Target, a peptidase M28 domain-containing protein from a marine sediment metagenome (possibly one domain of it): MTTKYILEGKTPKPVDNILEWGRWFETADRKVAYTKMWLDVNVSTVFLGLDHSFGRGTPILFETMIFGGKQDDYQERYHTWEEAEVGHKQACILSEGNFFEFLYTLLKVAFGPRAKKGD

Starting nanobody, numbered sequentially like the target: QVQLQESGGGLVQPGGSLRLSCTASESNKRIYAEGWYRQISGKERELVARILPDGGGADYSDSVKGRFTITRDNTKNTVYLQMNSLKRGDTAVYYCNAFIATPDGTRGIWGQGTQVTVSS

Predicted complex (target, then binder):
Amino acid sequence: MTTKYILEGKTPKPVDNILEWGRWFETADRKVAYTKMWLDVNVSTVFLGLDHSFGRGTPILFETMIFGGKQDDYQERYHTWEEAEVGHKQACILSEGNFFEFLYTLLKVAFGPRAKKGD
Amino acid sequence: QVQLQESGGGLVQPGGSLRLSCTASESNKRIYAEGWYRQISGKERELVARILPDGGGADYSDSVKGRFTITRDNTKNTVYLQMNSLKRGDTAVYYCNAFIATPDGTRGIWGQGTQVTVSS
């Protein structure tokens, strides 16, 4: 079977033996990157250990998710560690919009025109 | 937090059948692989079957191929293990496992296990 992978350094390696994969998977550090953003937004990029192309083409083995904010359902997948690193940075940039929207709202309240208060 | 709840274990005669269920406590698009493991008394925990979501592939250990079938109902967040032609050697505690991404990077979760006993 070719759907199971482990990491050797940053390089995915296929594994046919289910027991070998399982032991590795239980203990391995599969994190590519993790970034805590503003306003309780988190970006997490990991090695999946399983090929999400299901053997149909170049293996899809890495994934970025965003937790919180406007992009809470964000999910992007990649073939390589290097692509995952780039994707992680892109997800962080995308999630910065949550902070800029918050800041804009704050500035609008503080400095923007307000309806003249019933005067 | 996602929790896994197993059910369906019990006592069955050789040649019989059981179906195990594993339900995630919430719909969780952060689950991207689920599986069943078992621990036969006195042995290491071993993978039995694994399934990818959305109709993806399934893998089976050699000892259960042709007898066990793993399926997933995405609408119920439930994974099933249909166990047919059970043998005394299938007696074990069966554990549901899922890999899940969380805000703190937590990776794997396990159910508490359900006992399957094959005996006459």
């Amino acid at each position: 079977m070719t759907t199971k992978y482990i990491l050797e350094g940053k390089t995915p390696k296929p594994v046919d033996n289910i027991l070998e994969w399982g032991r590795w998977f239980e203990t391995a550090d599969r994190k590519v990157a993790y970034t805590k953003m503003w306003l309780d937004v988190n970006v997490s990029t990991v090695f999946l250990g399983l090929d999400h192309s299901f053997g149909r083409g170049t293996p899809i083995l890495f994934e970025t998710m965003i937790f919180g904010g406007k992009q809470d359902d964000y999910q992007e997948r990649y073939h390589t560690w290097e692509e995952a690193e780039v994707g992680h940075k892109q997800a962080c940039i995308l999630s910065e919009g949550n902070f800029f929207e918050f800041l804009y709202t704050l500035l609008k309240v503080a400095f923007g025109p307000r309806a003249k208060k019933g005067d | 937090q996602v929790q896994l709840q197993e059910s369906g274990g019990g006592l069955v005669q050789p040649g019989g059948s059981l179906r195990l269920s594993c339900t995630a406590s919430e719909s969780n698009k952060r689950i991207y692989a689920e599986g069943w493991y078992r621990q036969i008394s006195g042995k290491e925990r071993e993978l039995v079957a694994r399934i990818l979501p959305d109709g993806g592939g399934a893998d089976y250990s050699d000892s259960v191929k042709g007898r066990f079938t793993i399926t997933r109902d995405n609408t119920k967040n439930t994974v099933y293990l249909q166990m047919n032609s059970l043998k005394r050697g299938d007696t074990a505690v069966y554990y549901c496992n899922a890999f899940i991404a969380t805000p703190d990077g937590t990776r794997g979760i396990w159910g508490q296990g359900t006992q399957v006993t094959v005996s006459s």

The site spanned a helical region around target I18, W21 and F25, loops bearing target L50 and F54, and strands carrying target M65 and F67. The nanobody's framework lay against the helical region and CDR2 against the loops, while CDR1 formed salt bridges with target D72 and D73. All structures and effects on binding here are a prediction model's presumably reasonable guesses, not measurements.

## Candidate 1: L52W+P103R

Predicted affinity increased with L52W+P103R. In CDR3, proline had only rested against target F67. Arginine kept that contact, formed a salt bridge with target D40, and hydrogen-bonded through its backbone to target Y34 and N42. In CDR2, tryptophan stayed on target L50 but traded target F54 for T3. The new polar bonds were a plausible cause, though neither substitution was tested alone. Both were carried forward.

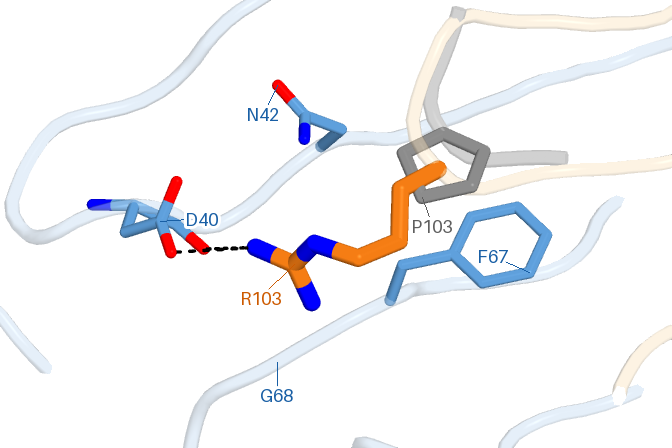
P103R near target D40, N42 and F67, with the old side chain gray, the new one orange and target residues blue. The close-ups each come from a single predicted structure, whose polar contacts are dashed; only those that persist from model to model count as bonds in the text.

## Candidate 2: F99L+G108N

F99L+G108N, both in CDR3, left predicted affinity about level with the best design so far. Leucine touched target F25 and R30 as phenylalanine had. Asparagine added a hydrogen bond to the backbone of target E26, where glycine had no lasting contact, but the pair brought no net benefit and was dropped.

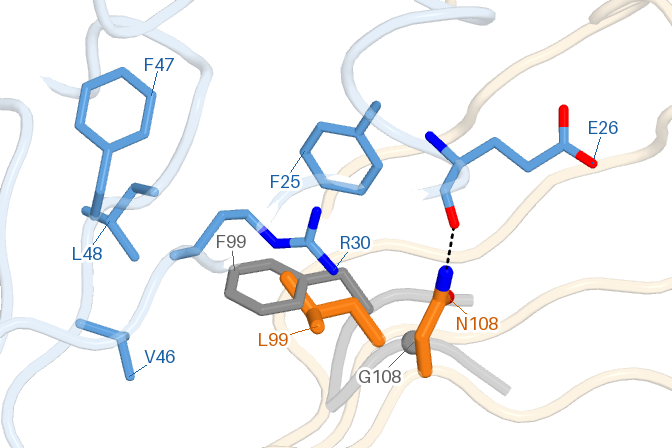
F99L+G108N near target F25, E26 and R30.

## Candidate 3: A101R

On its own, A101R increased predicted affinity and was kept. The small CDR3 alanine had only grazed target M65 and F67. Arginine lay across target V46 and M65, hydrogen-bonded to target S44 and paired with target E63, so its long stem and charged tip seemed to suit this mixed surface. The pose also shifted, giving binder R30 salt bridges to target D72 and D73, which may have contributed.

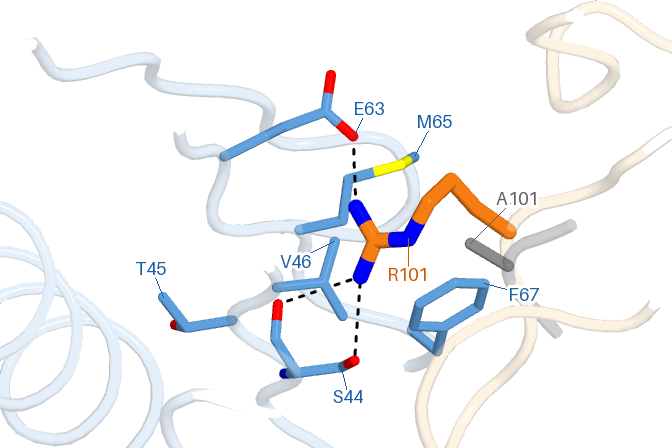
A101R near target S44, V46, E63 and M65.

## Candidate 4: R50N+D59Q+T102I

Predicted affinity held steady after R50N+D59Q+T102I. In CDR2, glutamine replaced the salt bridge to target K4 with hydrogen bonds to target T3 and K4, perhaps an even trade. Binder positions 50 and 102 made only marginal contact before and after. None of the three was retained.

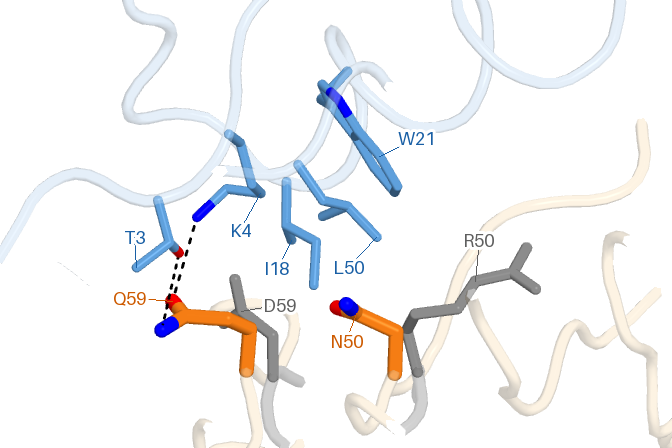
R50N+D59Q near target T3, K4, I18 and W21.

## Candidate 5: D104R+G105Y

D104R+G105Y made little difference to predicted affinity and was set aside. CDR3 position 104 sat against target Y34 with either charge, but lost its backbone hydrogen bond to target K31. Tyrosine reached target A28, R30 and K31, showing that extra contacts need not bring a gain.

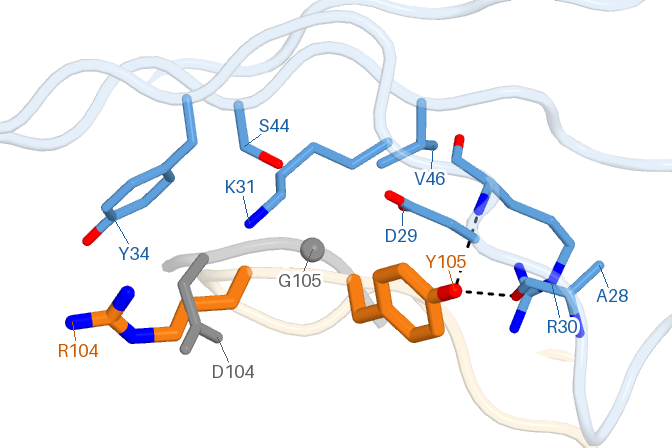
D104R+G105Y near target A28, R30, K31 and Y34.

## Candidate 6: R101F

With R101F, predicted affinity was essentially unchanged. Phenylalanine gave up the hydrogen bonds to target S44 and the salt bridge to target E63, but covered a broad patch including target V46, L48, M65 and F67. Since both large residues fared better than alanine, filling this space probably mattered more than charge. Arginine stayed.

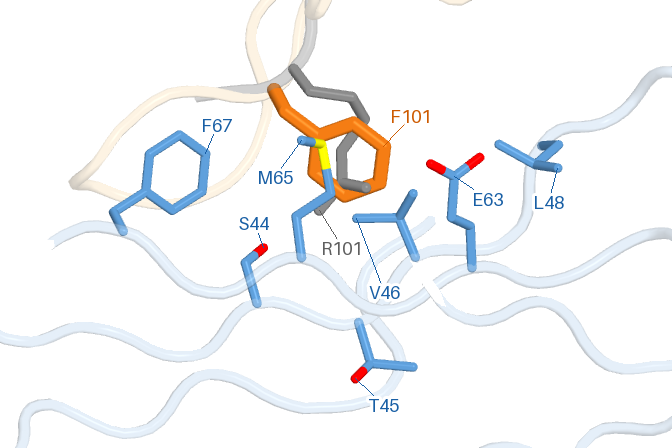
R101F near target V46, L48, E63, M65 and F67.

## Candidate 7: R30H+Y32K

The CDR1 pair R30H+Y32K decreased predicted affinity and was rejected. Histidine touched target M65 but lacked arginine's salt bridges to target D72 and D73. Lysine left tyrosine's contacts with target F25, R30 and L48 to bond with target E63 and Q75, close to the like charge of target R77. Either substitution could have been responsible on this evidence.

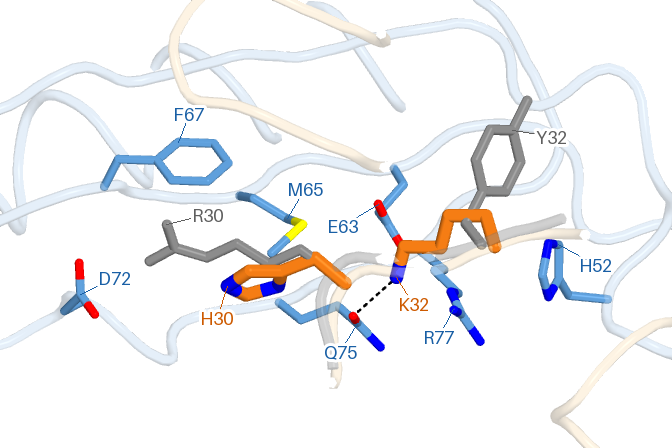
R30H+Y32K near target E63, M65, D72, Q75 and R77.

## Candidate 8: D59L

D59L had no clear effect on predicted affinity. Leucine still leaned on target K4 but could not form aspartate's salt bridge. Together with the earlier glutamine, this suggested that the CDR2 charge pair contributed little. The best design so far kept its aspartate.

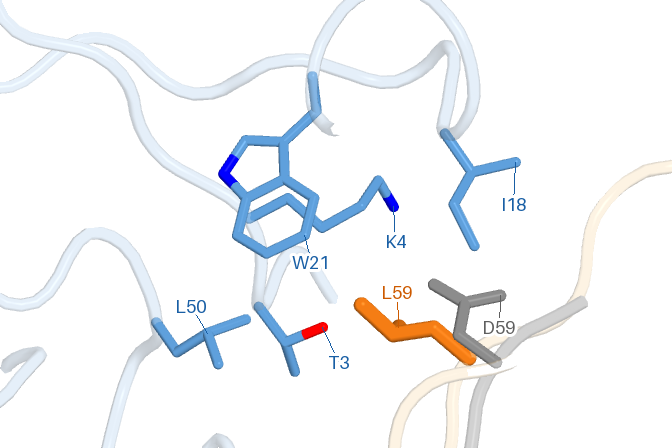
D59L near target T3, K4 and I18.

## Candidate 9: R30E+D59T

Predicted affinity decreased sharply with R30E+D59T, which was discarded. The nanobody could not be placed reliably, so there were no new contacts to interpret. Binder position 59 had tolerated other residues, making the charge reversal the likelier cause: glutamate would be expected to repel target D72 and D73, arginine's former partners.

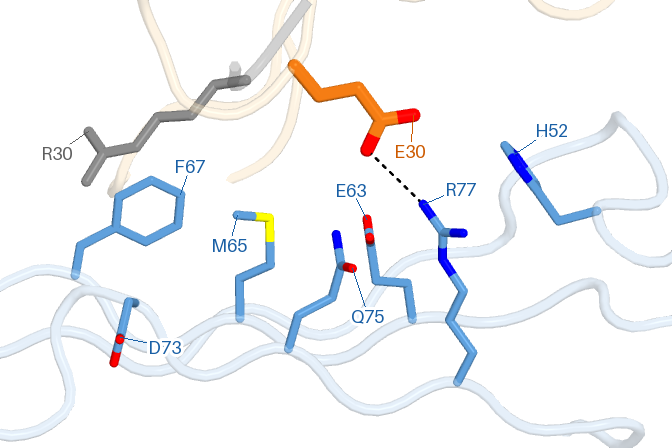
R30E with target E63, M65, F67 and D73.

## Candidate 10: W52I+G55T

W52I+G55T, in CDR2, increased predicted affinity and gave the best design so far. Isoleucine kept tryptophan's contact with target L50 and added target H52, while threonine met target F54, which glycine had not engaged. Binder D54 also gained a salt bridge to target R77. The two branched side chains may together have fitted the target loop more closely.

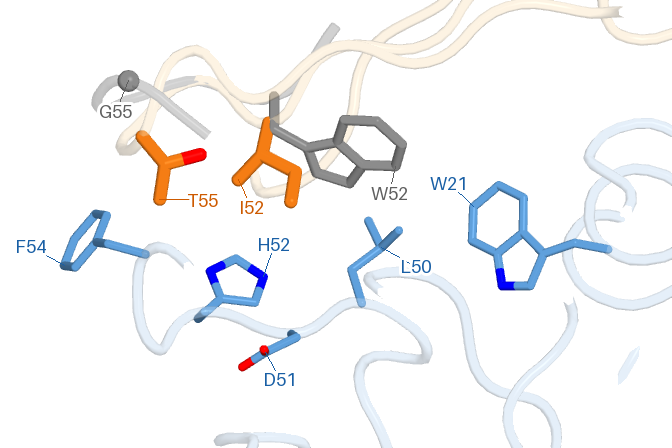
W52I+G55T near target L50, H52 and F54.

## Candidate 11: R30V+G105E

R30V+G105E brought a large decrease in predicted affinity. Short, uncharged valine lost the CDR1 salt bridges to target D72 and D73, and glutamate lost the backbone hydrogen bond that the CDR3 glycine had made to target S44. Neither new residue found a stable partner, and neither was kept.

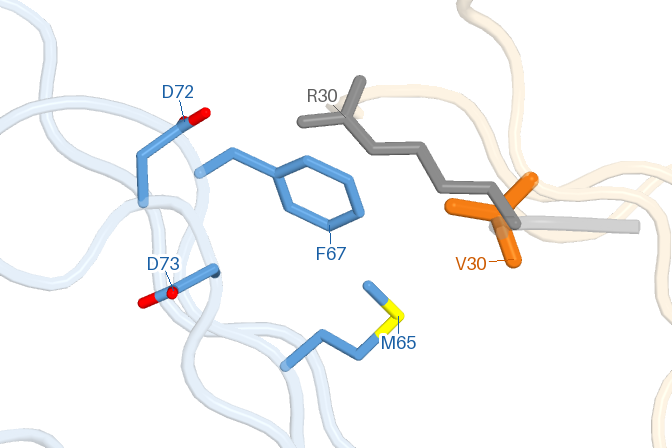
R30V with target M65, F67, D72 and D73.

## Candidate 12: Y32K+A33D+G108N

After Y32K+A33D+G108N, predicted affinity increased, and all three were adopted. Lysine gave up tyrosine's contacts with target F25 and R30 for a salt bridge to target E63 and a hydrogen bond to target Q75, despite nearby target R77. Aspartate sat more fully against target L50 than alanine had, while asparagine only brushed the helical region. The credit could not be divided, but lysine's presence here suggested that R30H had been the liability in candidate 7.

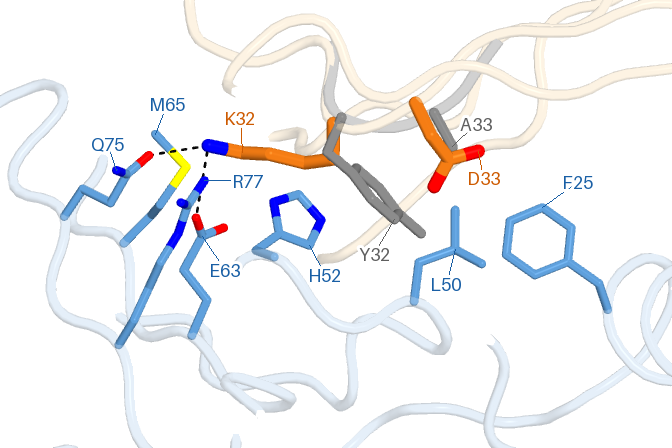
Y32K+A33D near target L50, E63, Q75 and R77.

## Candidate 13: G105N

G105N left predicted affinity about where it was. The CDR3 glycine had skimmed target Y34 and S44, and asparagine made no persistent contact, so there was apparently little to gain or lose. Glycine remained.

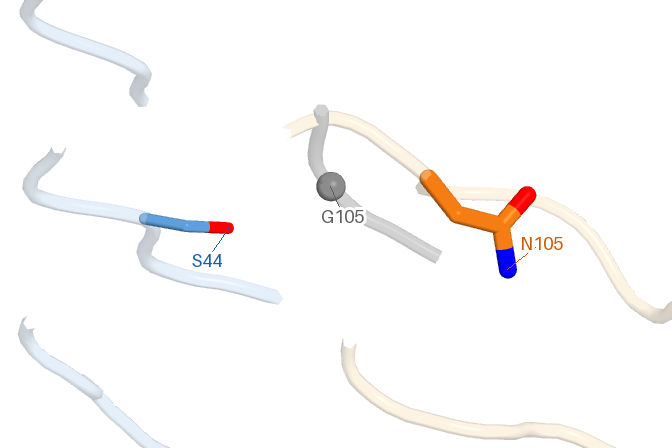
G105N with target S44.

## Candidate 14: R30P+N97L

With R30P+N97L, predicted affinity decreased steeply, and the pair was dropped. Proline touched target M65 but could not replace the salt bridges to target D72 and D73, and it may also have constrained CDR1. In CDR3, leucine lost only a faint contact with target F25, so suspicion again fell on the missing arginine.

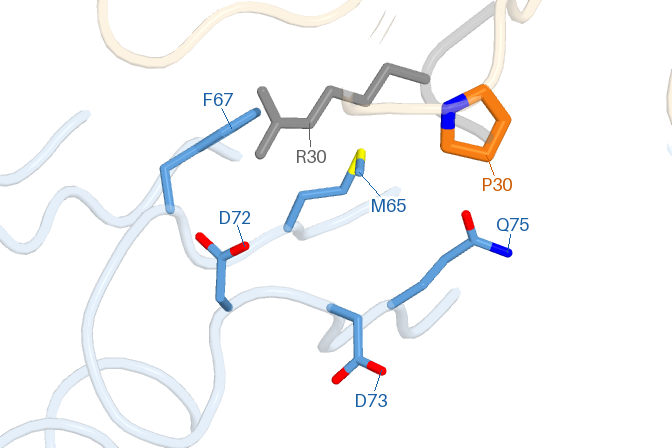
R30P near target M65, F67, D72 and D73.

## Candidate 15: T106S+N108V

T106S+N108V increased predicted affinity and was carried forward. In CDR3, valine settled against target F25, which asparagine had hardly reached, while serine loosened threonine's contact with target V46. Binder Y37 and N97 also closed onto target F25, and binder F99 onto target V46. Better burial of these hydrophobic residues was a reasonable explanation for the pair's effect.

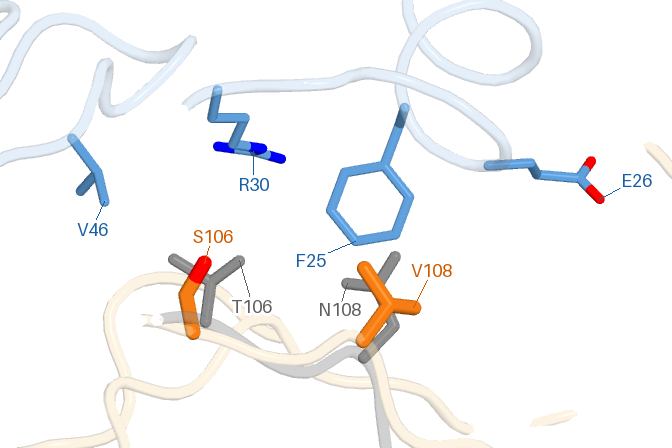
T106S+N108V near target F25, E26, R30 and V46.

## Candidate 16: F99N+R103K

Predicted affinity decreased with F99N+R103K, so neither was retained. Asparagine kept target F25 and hydrogen-bonded to target R30, but lost phenylalanine's contact with target V46. Lysine, though still positive, lay on target N42 and F67 without arginine's salt bridge to target D40 or its hydrogen bonds. Binder Y37 also lost contact with target G22 and F25. Any of these losses could have mattered.

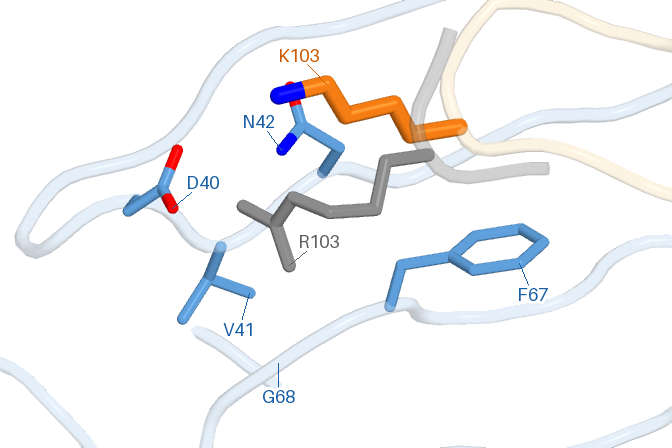
R103K near target D40, N42 and F67.

## Candidate 17: R30T+F99V+T102S

R30T+F99V+T102S greatly decreased predicted affinity and was rejected. Threonine kept none of the CDR1 arginine's contacts, valine held target F25 but lost target R30 and V46, and binder position 102 stayed peripheral. Binder Y37 again left target G22 and F25. The result matched the other replacements of binder R30, although reduced hydrophobic contact may have added to it.

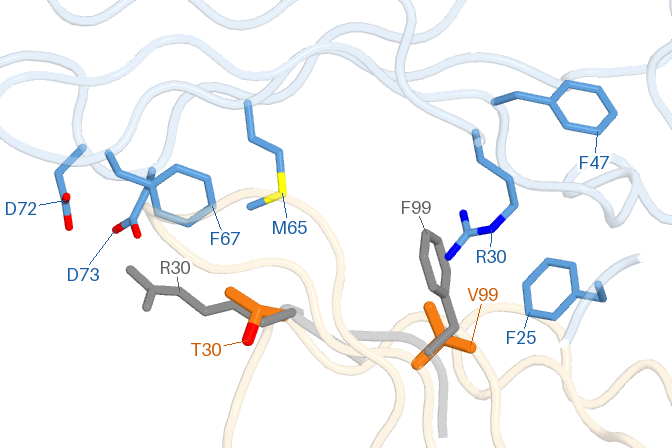
R30T+F99V with target F25, R30, F67, D72 and D73.

## Candidate 18: D33Q+R103L

For D33Q+R103L, the decrease in predicted affinity was large. Glutamine rested on target L50 much as aspartate had. Leucine stayed against target F67 and made a backbone hydrogen bond to target S44, but could not pair with target D40, and binder Y37 lost its hold on target G22 and F25. Removing the CDR3 arginine seemed the likelier cause. Both substitutions were discarded.

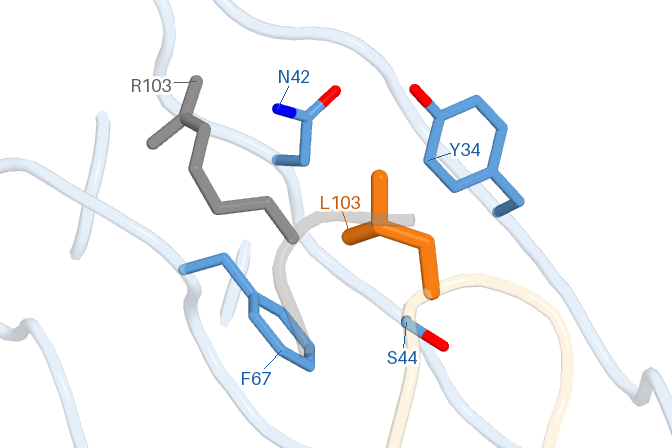
R103L near target Y34, N42, S44 and F67, with the old binder superimposed on the new pose.

## Candidate 19: D104S

D104S scarcely moved predicted affinity and was not adopted. Aspartate and serine both only grazed target Y34, consistent with a CDR3 side chain that contributed little.

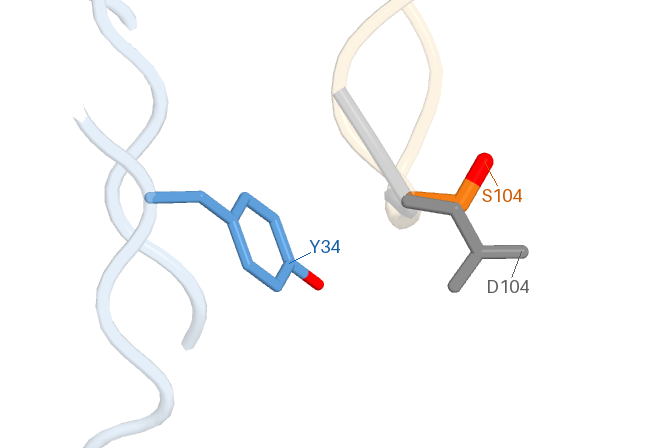
D104S near target Y34.

## The final design and what the predictions favored

Candidate 15 was the best overall, with a confidently modelled interface and a large increase in predicted affinity over the start. Relative to the starting nanobody, it carried Y32K+A33D+L52I+G55T+A101R+P103R+T106S+G108V.

Final sequence: QVQLQESGGGLVQPGGSLRLSCTASESNKRIKDEGWYRQISGKERELVARIIPDTGGADYSDSVKGRFTITRDNTKNTVYLQMNSLKRGDTAVYYCNAFIRTRDGSRVIWGQGTQVTVSS

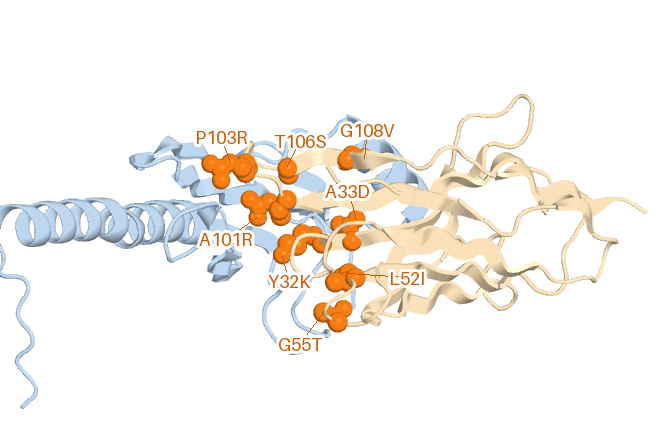
The final complex, with the target pale blue, the binder pale orange and side chains that differ from the start as orange spheres.

The predictions favored arginine at binder position 30, facing target D72 and D73, and at binder position 103, facing target D40. Binder position 101 called for a large side chain over target V46 and M65, with arginine and phenylalanine serving about equally.

Other preferences emerged only in combination. These were binder K32 toward target E63 with binder D33 beside it, branched binder I52 and T55 against the target loop from L50 to F54, and binder V108 joining binder Y37 and a sizeable hydrophobic residue at 99 around target F25. Changes at binder positions 59, 102, 104 and 105 offered no predicted gain.

The main thing to avoid was replacing binder R30 or R103. Although these replacements always came with other substitutions, predicted affinity decreased every time, even when lysine preserved the charge at 103.